User: How does this antibody Fv sit on its target, the archaeal large ribosomal subunit protein eL33?

Target: MKGAVISIRRGLKRQYPNQAILVIKGVNSFNEACRLIGRKVILTLNSNKRIIGKIIRAHGKKGKVIARFRKPLPGQVIGTKVEIL

Starting design: VH: QVQLVQSGAEVKKPGSSVKVSCKASGGSLYDYYTSWVRQAPGQGLEWMGGILHYVDYTNYAQKFQGRVTITADESSAYMELSSLRSEDTAVYYCATNDQGSNFYIFHYWGQGTLVTVSS VL: DIQMTQSPSTLSASVGDRVTITCRASQNIYDNLAWYQQKPGKAPNLLIYKASTLHTGVPSRFSGSGSGTEFTLTISSLQPDDLATYYCQQGRVDPTFGQGTKVEVK

Folding the sequences together gives this model.
Amino acid sequence: MKGAVISIRRGLKRQYPNQAILVIKGVNSFNEACRLIGRKVILTLNSNKRIIGKIIRAHGKKGKVIARFRKPLPGQVIGTKVEIL
Amino acid sequence: QVQLVQSGAEVKKPGSSVKVSCKASGGSLYDYYTSWVRQAPGQGLEWMGGILHYVDYTNYAQKFQGRVTITADESSAYMELSSLRSEDTAVYYCATNDQGSNFYIFHYWGQGTLVTVSS
Amino acid sequence: DIQMTQSPSTLSASVGDRVTITCRASQNIYDNLAWYQQKPGKAPNLLIYKASTLHTGVPSRFSGSGSGTEFTLTISSLQPDDLATYYCQQGRVDPTFGQGTKVEVK
Repeated sequence: MKGAVISIRRGLKRQYPNQAILVIKGVNSFNEACRLIGRKVILTLNSNKRIIGKIIRAHGKKGKVIARFRKPLPGQVIGTKVEIL
Repeated sequence: QVQLVQSGAEVKKPGSSVKVSCKASGGSLYDYYTSWVRQAPGQGLEWMGGILHYVDYTNYAQKFQGRVTITADESSAYMELSSLRSEDTAVYYCATNDQGSNFYIFHYWGQGTLVTVSS
Repeated sequence: DIQMTQSPSTLSASVGDRVTITCRASQNIYDNLAWYQQKPGKAPNLLIYKASTLHTGVPSRFSGSGSGTEFTLTISSLQPDDLATYYCQQGRVDPTFGQGTKVEVK
């Protein structure tokens, strides 16, 4: 499944540097997003380096998800392609 | 690196709609986040929304929710603004990020499209 | 929305002067700040992104600094080609621009 990073997860005065909000092609509802919880996510950087993560919850009502990655994400990760397995 | 070419100037009546196109010269916008930014005469810059065609993701500024529709095809992005008013008279720009960069940073800009709304 | 406030609105300077433009965000935007230059009748051009990173092809007399809520664009020695309007823009969330700073010849 194709996806992209649209934001790094943030609180009021802090970021969660290993968590990102993802959009996923063809996933447009809360129920569809919930079915993806637990799926593996692969983020590929411009250097072809890969960071592995997992979908941990749905985000909002329009099919977005939160993924948690094994490493802190680079500061300019927004717009990076991901693959959901 | 990316050259953006927009459709020509338009004159519209109040209450009508306008559709502006944006094309990457010799390439595709598929992997870019394409934004639309407008500038009224003598005024500043205002982001309207954008599209990442790779995943069919669209995002709109709150001010334009319900009046703006942003779409894309294989070669081009489109912005349609409905229920036009005189205060919608502006130059409309398309702009994109660079690949792998924050899609809210506008690396490349089209030449702009003047839309004039008059009775 | 995050509001961006530039100062000054208009700046009058001579060629060779050091020029400083300030931009303030209403909320923490970290380093998600870009600067653009716009000449009359032309589209904006990116100067600086990520608060301090110079865009390709931009002269080294341009520099940016700051983080969080306060940011500065500096032109170390103003050139005739630098007479333009300058905008800051945050890219943390839905983009918003400062109102612009017009740089004029004194």

Reply: Structures and outcomes here are a model's estimates, not measurements. Numbering runs sequentially along each chain.

VH does most of the work. In CDR-H2, Tyr54, Val55 and Tyr57 cover target Lys2, Gly3, Ile6, Val23, Lys25 and Lys81. VH Asp31 and Asp56 form salt bridges with target Lys81 and Lys25 respectively. Phe103 of CDR-H3 rests on target Ile6, Ile78 and Gly79, while VL Tyr30 leans on target Arg10.

User: What happens with glycine in place of VH Asp31, asparagine in place of VH Tyr57 and glutamate in place of VL Tyr30?

Reply: Predicted binding is about unchanged, so the start remains the running best. The salt bridge to target Lys81 goes, Asn57 keeps target Val23 but loses Ile6, and Glu30 leaves target Arg10. A new backbone hydrogen bond between VH Gly100 and target Ile78 may compensate.

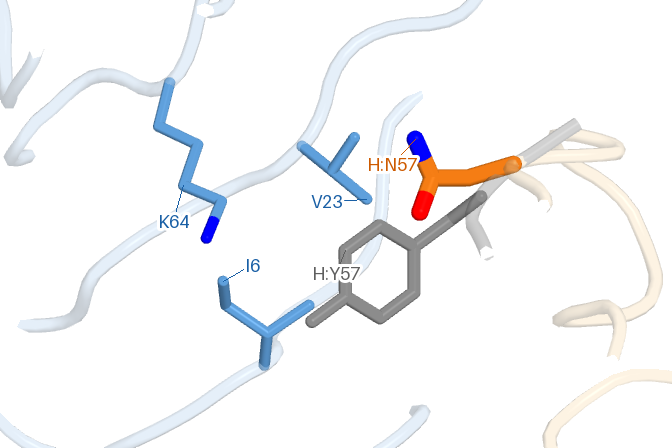
Asparagine (new, orange) in place of VH Tyr57 (old, gray), with target Ile6, Val23 and Lys64 (blue). Only one of the repeated predictions is pictured each time, with dashes for its possible hydrogen bonds; only those that persist from model to model count as bonds in the text.

User: And in VH, phenylalanine in place of Tyr54, proline in place of Gln99 and methionine in place of Phe103?

Reply: These are predicted to improve binding, giving a new running best. Met103 keeps the old ring's contacts and adds a backbone hydrogen bond with target Ile78; its flexibility may let CDR-H3 settle closer. Phe54 trades target Lys2 for Ala4, and Pro99 makes no lasting contact. VH Gly100 also bonds to target Asn46, and VH Tyr104 meets Ile78. No single edit can be credited.

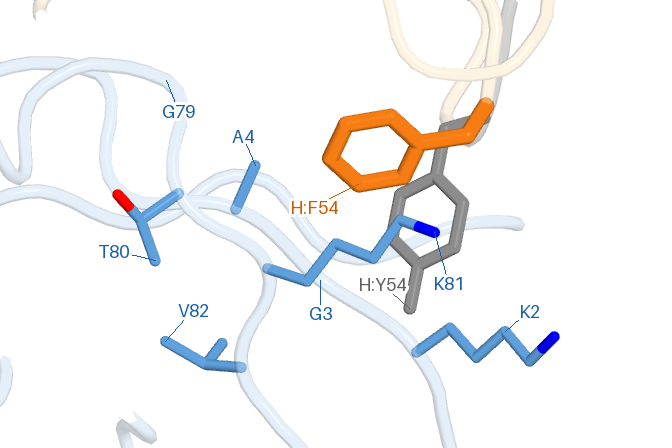
Phenylalanine in place of VH Tyr54, with target Lys2, Ala4 and Lys81.

User: Next, asparagine in place of VH Phe54 and valine in place of VH Met103?

Reply: The pair scores far below the running best and is dropped. The model cannot place it reliably, so the new contacts are unknown. Shorter side chains plausibly leave target Ala4, Lys81 and the Ile6–Ile78 patch poorly covered.

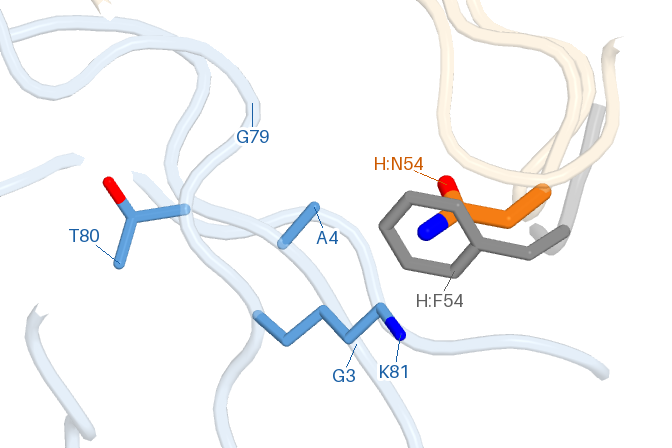
Asparagine in place of VH Phe54, with target Ala4 and Lys81.

User: Within CDR-H3, what about serine in place of Gly100, tyrosine in place of Asn102 and arginine in place of Tyr104?

Reply: They are expected to hurt badly and are not kept. Tyr102 gains packing on target Gly75 and Gln76, and Arg104 bonds to the target's Ile6 backbone. But the bond to target Asn46 and Tyr104's cover of Ile78 vanish, while VH Met103 loses Ile6 and its backbone bond. The loop's original fit seems worth more than the additions.

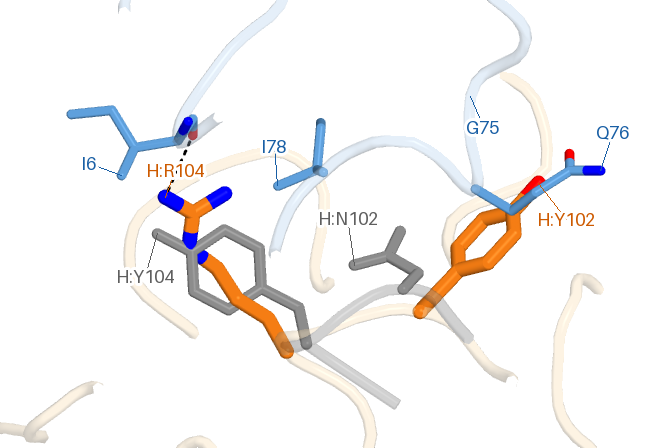
Tyrosine in place of VH Asn102 and arginine in place of VH Tyr104, with target Ile6, Gly75, Gln76 and Ile78.

User: How about leucine in place of VH Tyr57 and tyrosine in place of VH Ser101?

Reply: This ranks far lower, leaving the running best unchanged. Leu57 loses target Val23 and only grazes Ile6, which VH Met103 also releases. Tyr101 adds bulk without firm contact. Exposing that hydrophobic patch may contribute, though the opening round tolerates losing Tyr57.

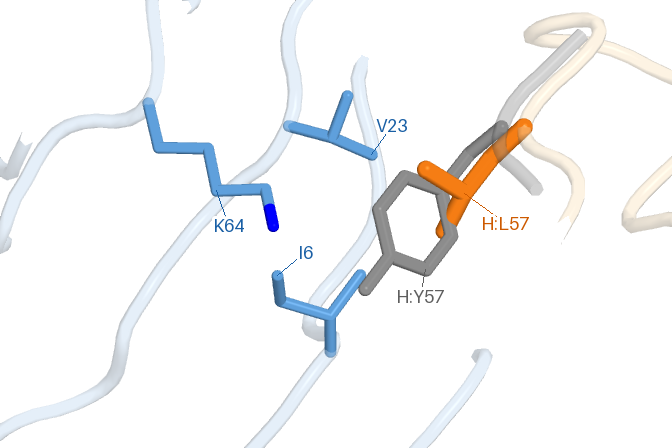
Leucine in place of VH Tyr57, with target Ile6 and Val23.

User: What of threonine in place of VH Ser101, with isoleucine in place of Arg92 and proline in place of Asp94 in CDR-L3?

Reply: The variant scores level with the running best and is set aside. VL Ile92 packs against target Arg10, and the VL Asn28 backbone bonds to that arginine, without net benefit. Thr101 stays peripheral, and position 94 has no stable contact either way.

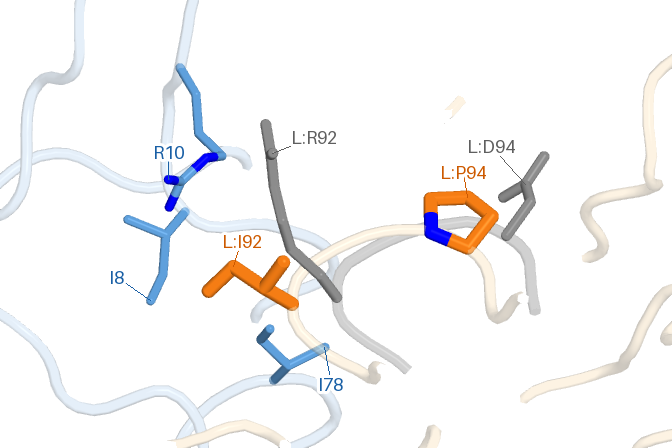
Isoleucine in place of VL Arg92 and proline in place of VL Asp94, with target Arg10 and Ile78.

User: Suppose we put arginine in place of VH Phe54, histidine in place of VH Asn102 and tyrosine in place of VL Lys50?

Reply: That is predicted to impair binding severely and is discarded. No dependable structure emerges. Arg54 would bring positive charge beside target Lys2 and Lys81, a possible cause, but the other edits replace residues bordering target Gln76 and could also matter.

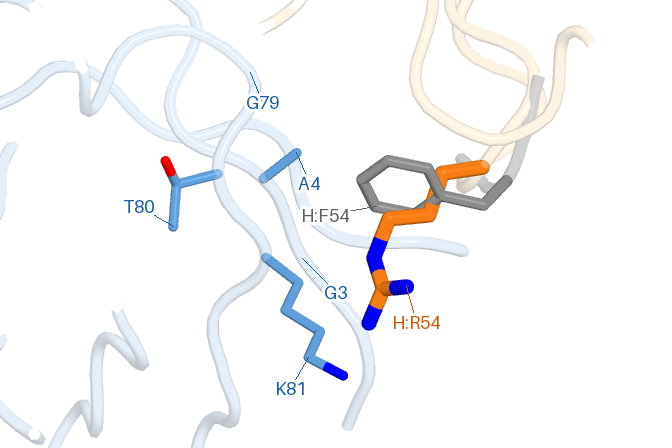
Arginine in place of VH Phe54, with target Ala4 and Lys81.

User: And phenylalanine in place of VH Tyr30, aspartate in place of VH Tyr57 and asparagine in place of VL Tyr30?

Reply: This set underperforms heavily in silico, so the running best stands. Asp57 keeps target Val23 and forms a salt bridge with Lys64, but abandons Ile6. VL Asn30 exchanges packing on target Arg10 for a hydrogen bond to Gln15, and VH Phe30 remains marginal. Charge beside a hydrophobic patch may cost more than the bridge returns.

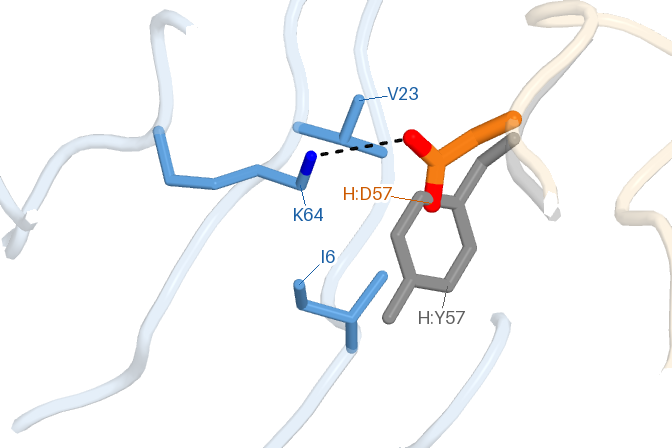
Aspartate in place of VH Tyr57, with target Ile6, Val23 and Lys64.

User: What about valine in place of VH Tyr57, arginine in place of VL Tyr30 and aspartate in place of VL Asn32?

Reply: It ranks far lower and is dropped, with no trustworthy placement. Valine has less reach toward target Ile6 and Val23, and VL Arg30 might repel target Arg10, but both explanations are conjecture.

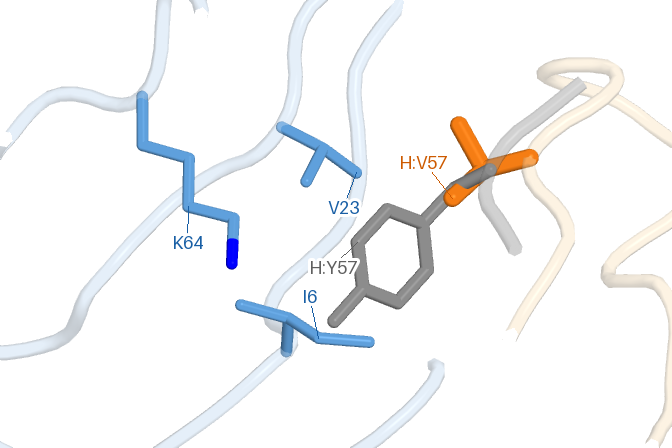
Valine in place of VH Tyr57, with target Ile6 and Val23.

User: How does tyrosine in place of VH Phe54 fare, with threonine in place of VH Ser101?

Reply: Predicted binding holds steady, and the running best stays. Tyr54 lies against target Lys2 and Lys81, while Thr101 merely brushes target Gln76 and Ile78. Either ring appears to suit position 54, suggesting that the earlier gain owes more to VH Pro99 or Met103.

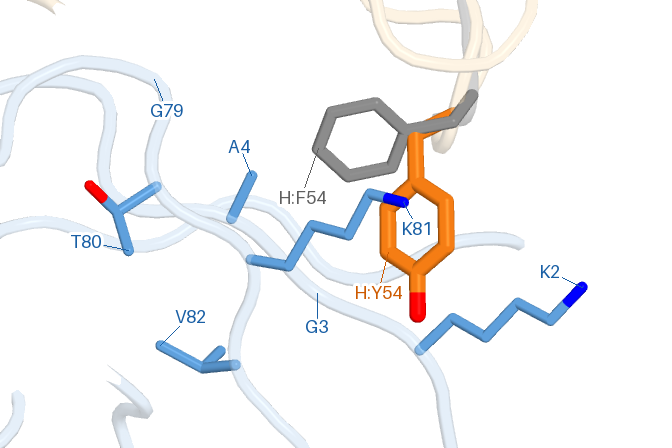
Tyrosine in place of VH Phe54, with target Lys2, Ala4 and Lys81.

User: Now methionine in place of VH Phe106 and isoleucine in place of VL Arg92?

Reply: This pair outperforms the running best in silico and replaces it. Met106, in CDR-H3, has no steady contact, and Ile92 only skims target Arg10 and Ile78. VH Asn102 gains a hydrogen bond to the target's Gly75 backbone. The effect may be indirect, through loop shape; Ile92 brings no gain in its earlier combination.

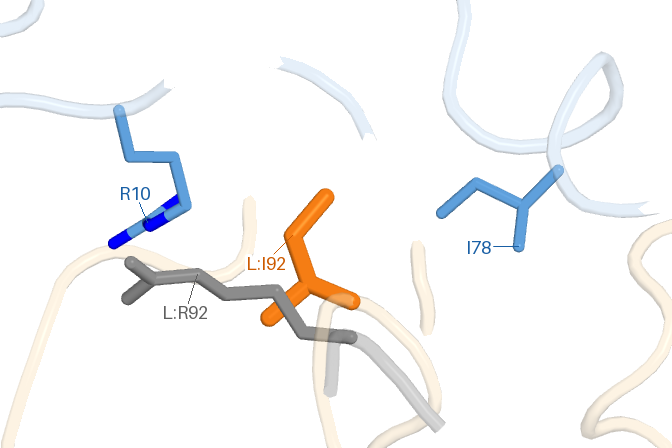
Isoleucine in place of VL Arg92, with target Arg10 and Ile78.

User: And threonine in place of VH Ser101 with leucine in place of VL Asp94?

Reply: They are expected neither to help nor to hurt, and are not kept. Thr101 makes the same glancing contacts as serine, and Leu94 stays off the target. VH Met103 slips from target Ile6 without evident cost, so that contact alone seems not to be decisive.

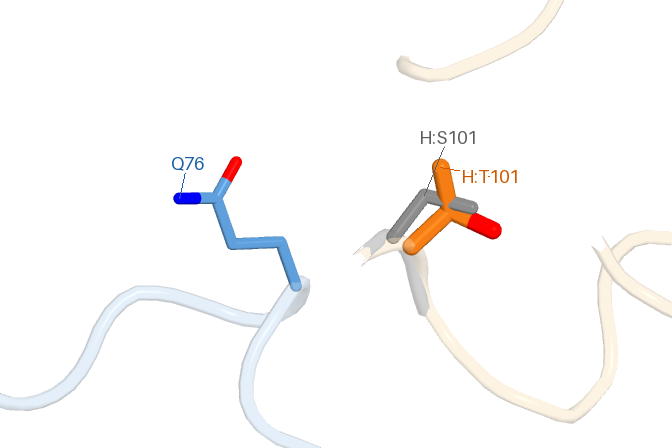
Threonine in place of VH Ser101, with target Gln76.

User: In VL, what about tryptophan in place of Tyr30, isoleucine in place of Gly91 and leucine in place of Val93?

Reply: The trio scores below the running best and is dropped. Tyr30 by now has no stable contact, whereas Trp30 packs on target Arg10 and Gln15. Ile91 stays marginal at target Ile78, and Leu93 loses a faint touch on Arg10. These contacts do not explain the decline; crowding in CDR-L3 is one possibility.

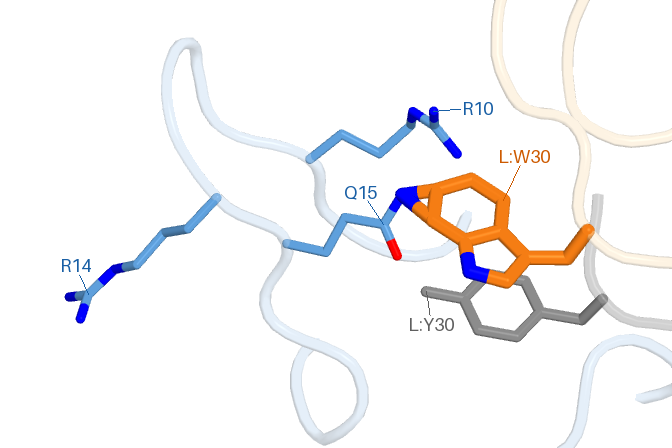
Tryptophan in place of VL Tyr30, with target Arg10 and Gln15.

User: What follows from tyrosine in place of VH Leu52, leucine in place of VL Tyr30 and glutamine in place of VL Asn32?

Reply: The combination is expected to help and becomes the running best. Leu52, in CDR-H2, packs on target Gly79; tyrosine also covers Ala4 and hydrogen-bonds to the Gly79 backbone. In CDR-L1, the longer Gln32 firms up contact with target Gly75 and Gln76, while Leu30 grazes Gly75. VH Asp56 regains its salt bridge to target Lys25, and VH Asn102 swaps its Gly75 bond for packing on Ile78. Extra reach plausibly helps, though the edits cannot be separated.

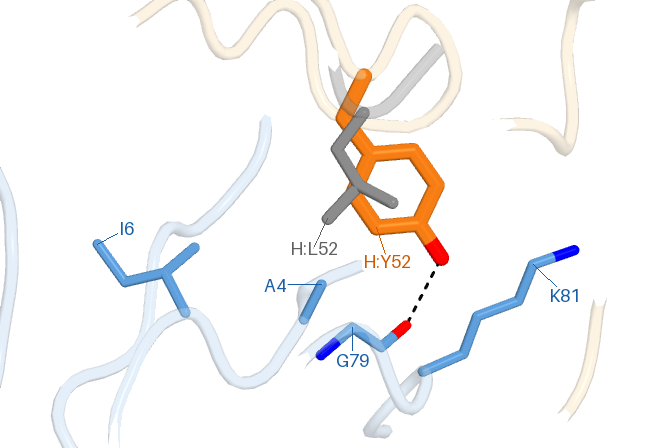
Tyrosine in place of VH Leu52, with target Ala4 and Gly79.

User: And in VH, leucine in place of Val55, threonine in place of Ser101 and isoleucine in place of Tyr104?

Reply: These rank far lower and are discarded. The model finds no convincing arrangement. Since Thr101 is tolerated elsewhere, suspicion falls on leucine crowding valine's seat on target Gly3, Ala4 and Val23, or on losing the ring against target Ile78.

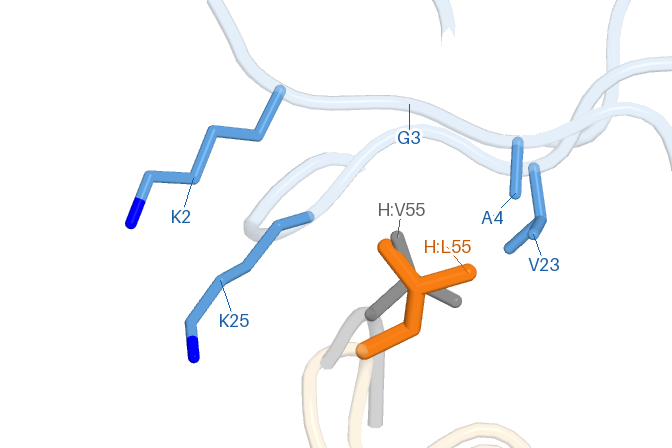
Leucine in place of VH Val55, overlaid on the earlier design's pose, with target Gly3, Ala4 and Val23.

User: Which design is best overall?

Reply: The one carrying VH Tyr52, Phe54, Pro99, Met103 and Met106 with VL Leu30, Gln32 and Ile92. It scores far above the start, with a confidently predicted interface.

Final design: VH: QVQLVQSGAEVKKPGSSVKVSCKASGGSLYDYYTSWVRQAPGQGLEWMGGIYHFVDYTNYAQKFQGRVTITADESSAYMELSSLRSEDTAVYYCATNDPGSNMYIMHYWGQGTLVTVSS VL: DIQMTQSPSTLSASVGDRVTITCRASQNILDQLAWYQQKPGKAPNLLIYKASTLHTGVPSRFSGSGSGTEFTLTISSLQPDDLATYYCQQGIVDPTFGQGTKVEVK

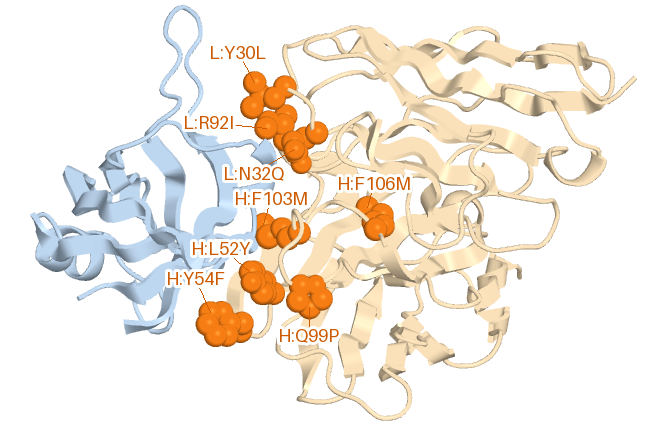
The whole final complex, target pale blue and binder pale orange, with side chains that differ from the start as orange spheres.

User: What does this target want from a binder?

Reply: The predictions favor covering the target's Ala4, Ile6 and Val23 strand surface and neighboring Ile78 and Gly79, with hydrogen bonds to exposed backbone. In CDR-H2, that means tyrosine at 52, an aromatic ring at 54, compact valine at 55 and preferably tyrosine at 57. In CDR-H3, they favor Gly100, flexible Met103 and aromatic Tyr104. Around the rim, VH Asp31 and Asp56 complement target Lys81 and Lys25, and VL Gln32 reaches target Gly75 and Gln76.

Threonine at VH 101 and changes at VL 94 look neutral, and extra contact with target Arg10 brings no clear reward. The predictions discourage polar or positive replacements for the ring at VH 54, bulk at VH 101, and trading central packing for isolated polar bonds. Because the edits come in groups, each of these preferences remains an inference.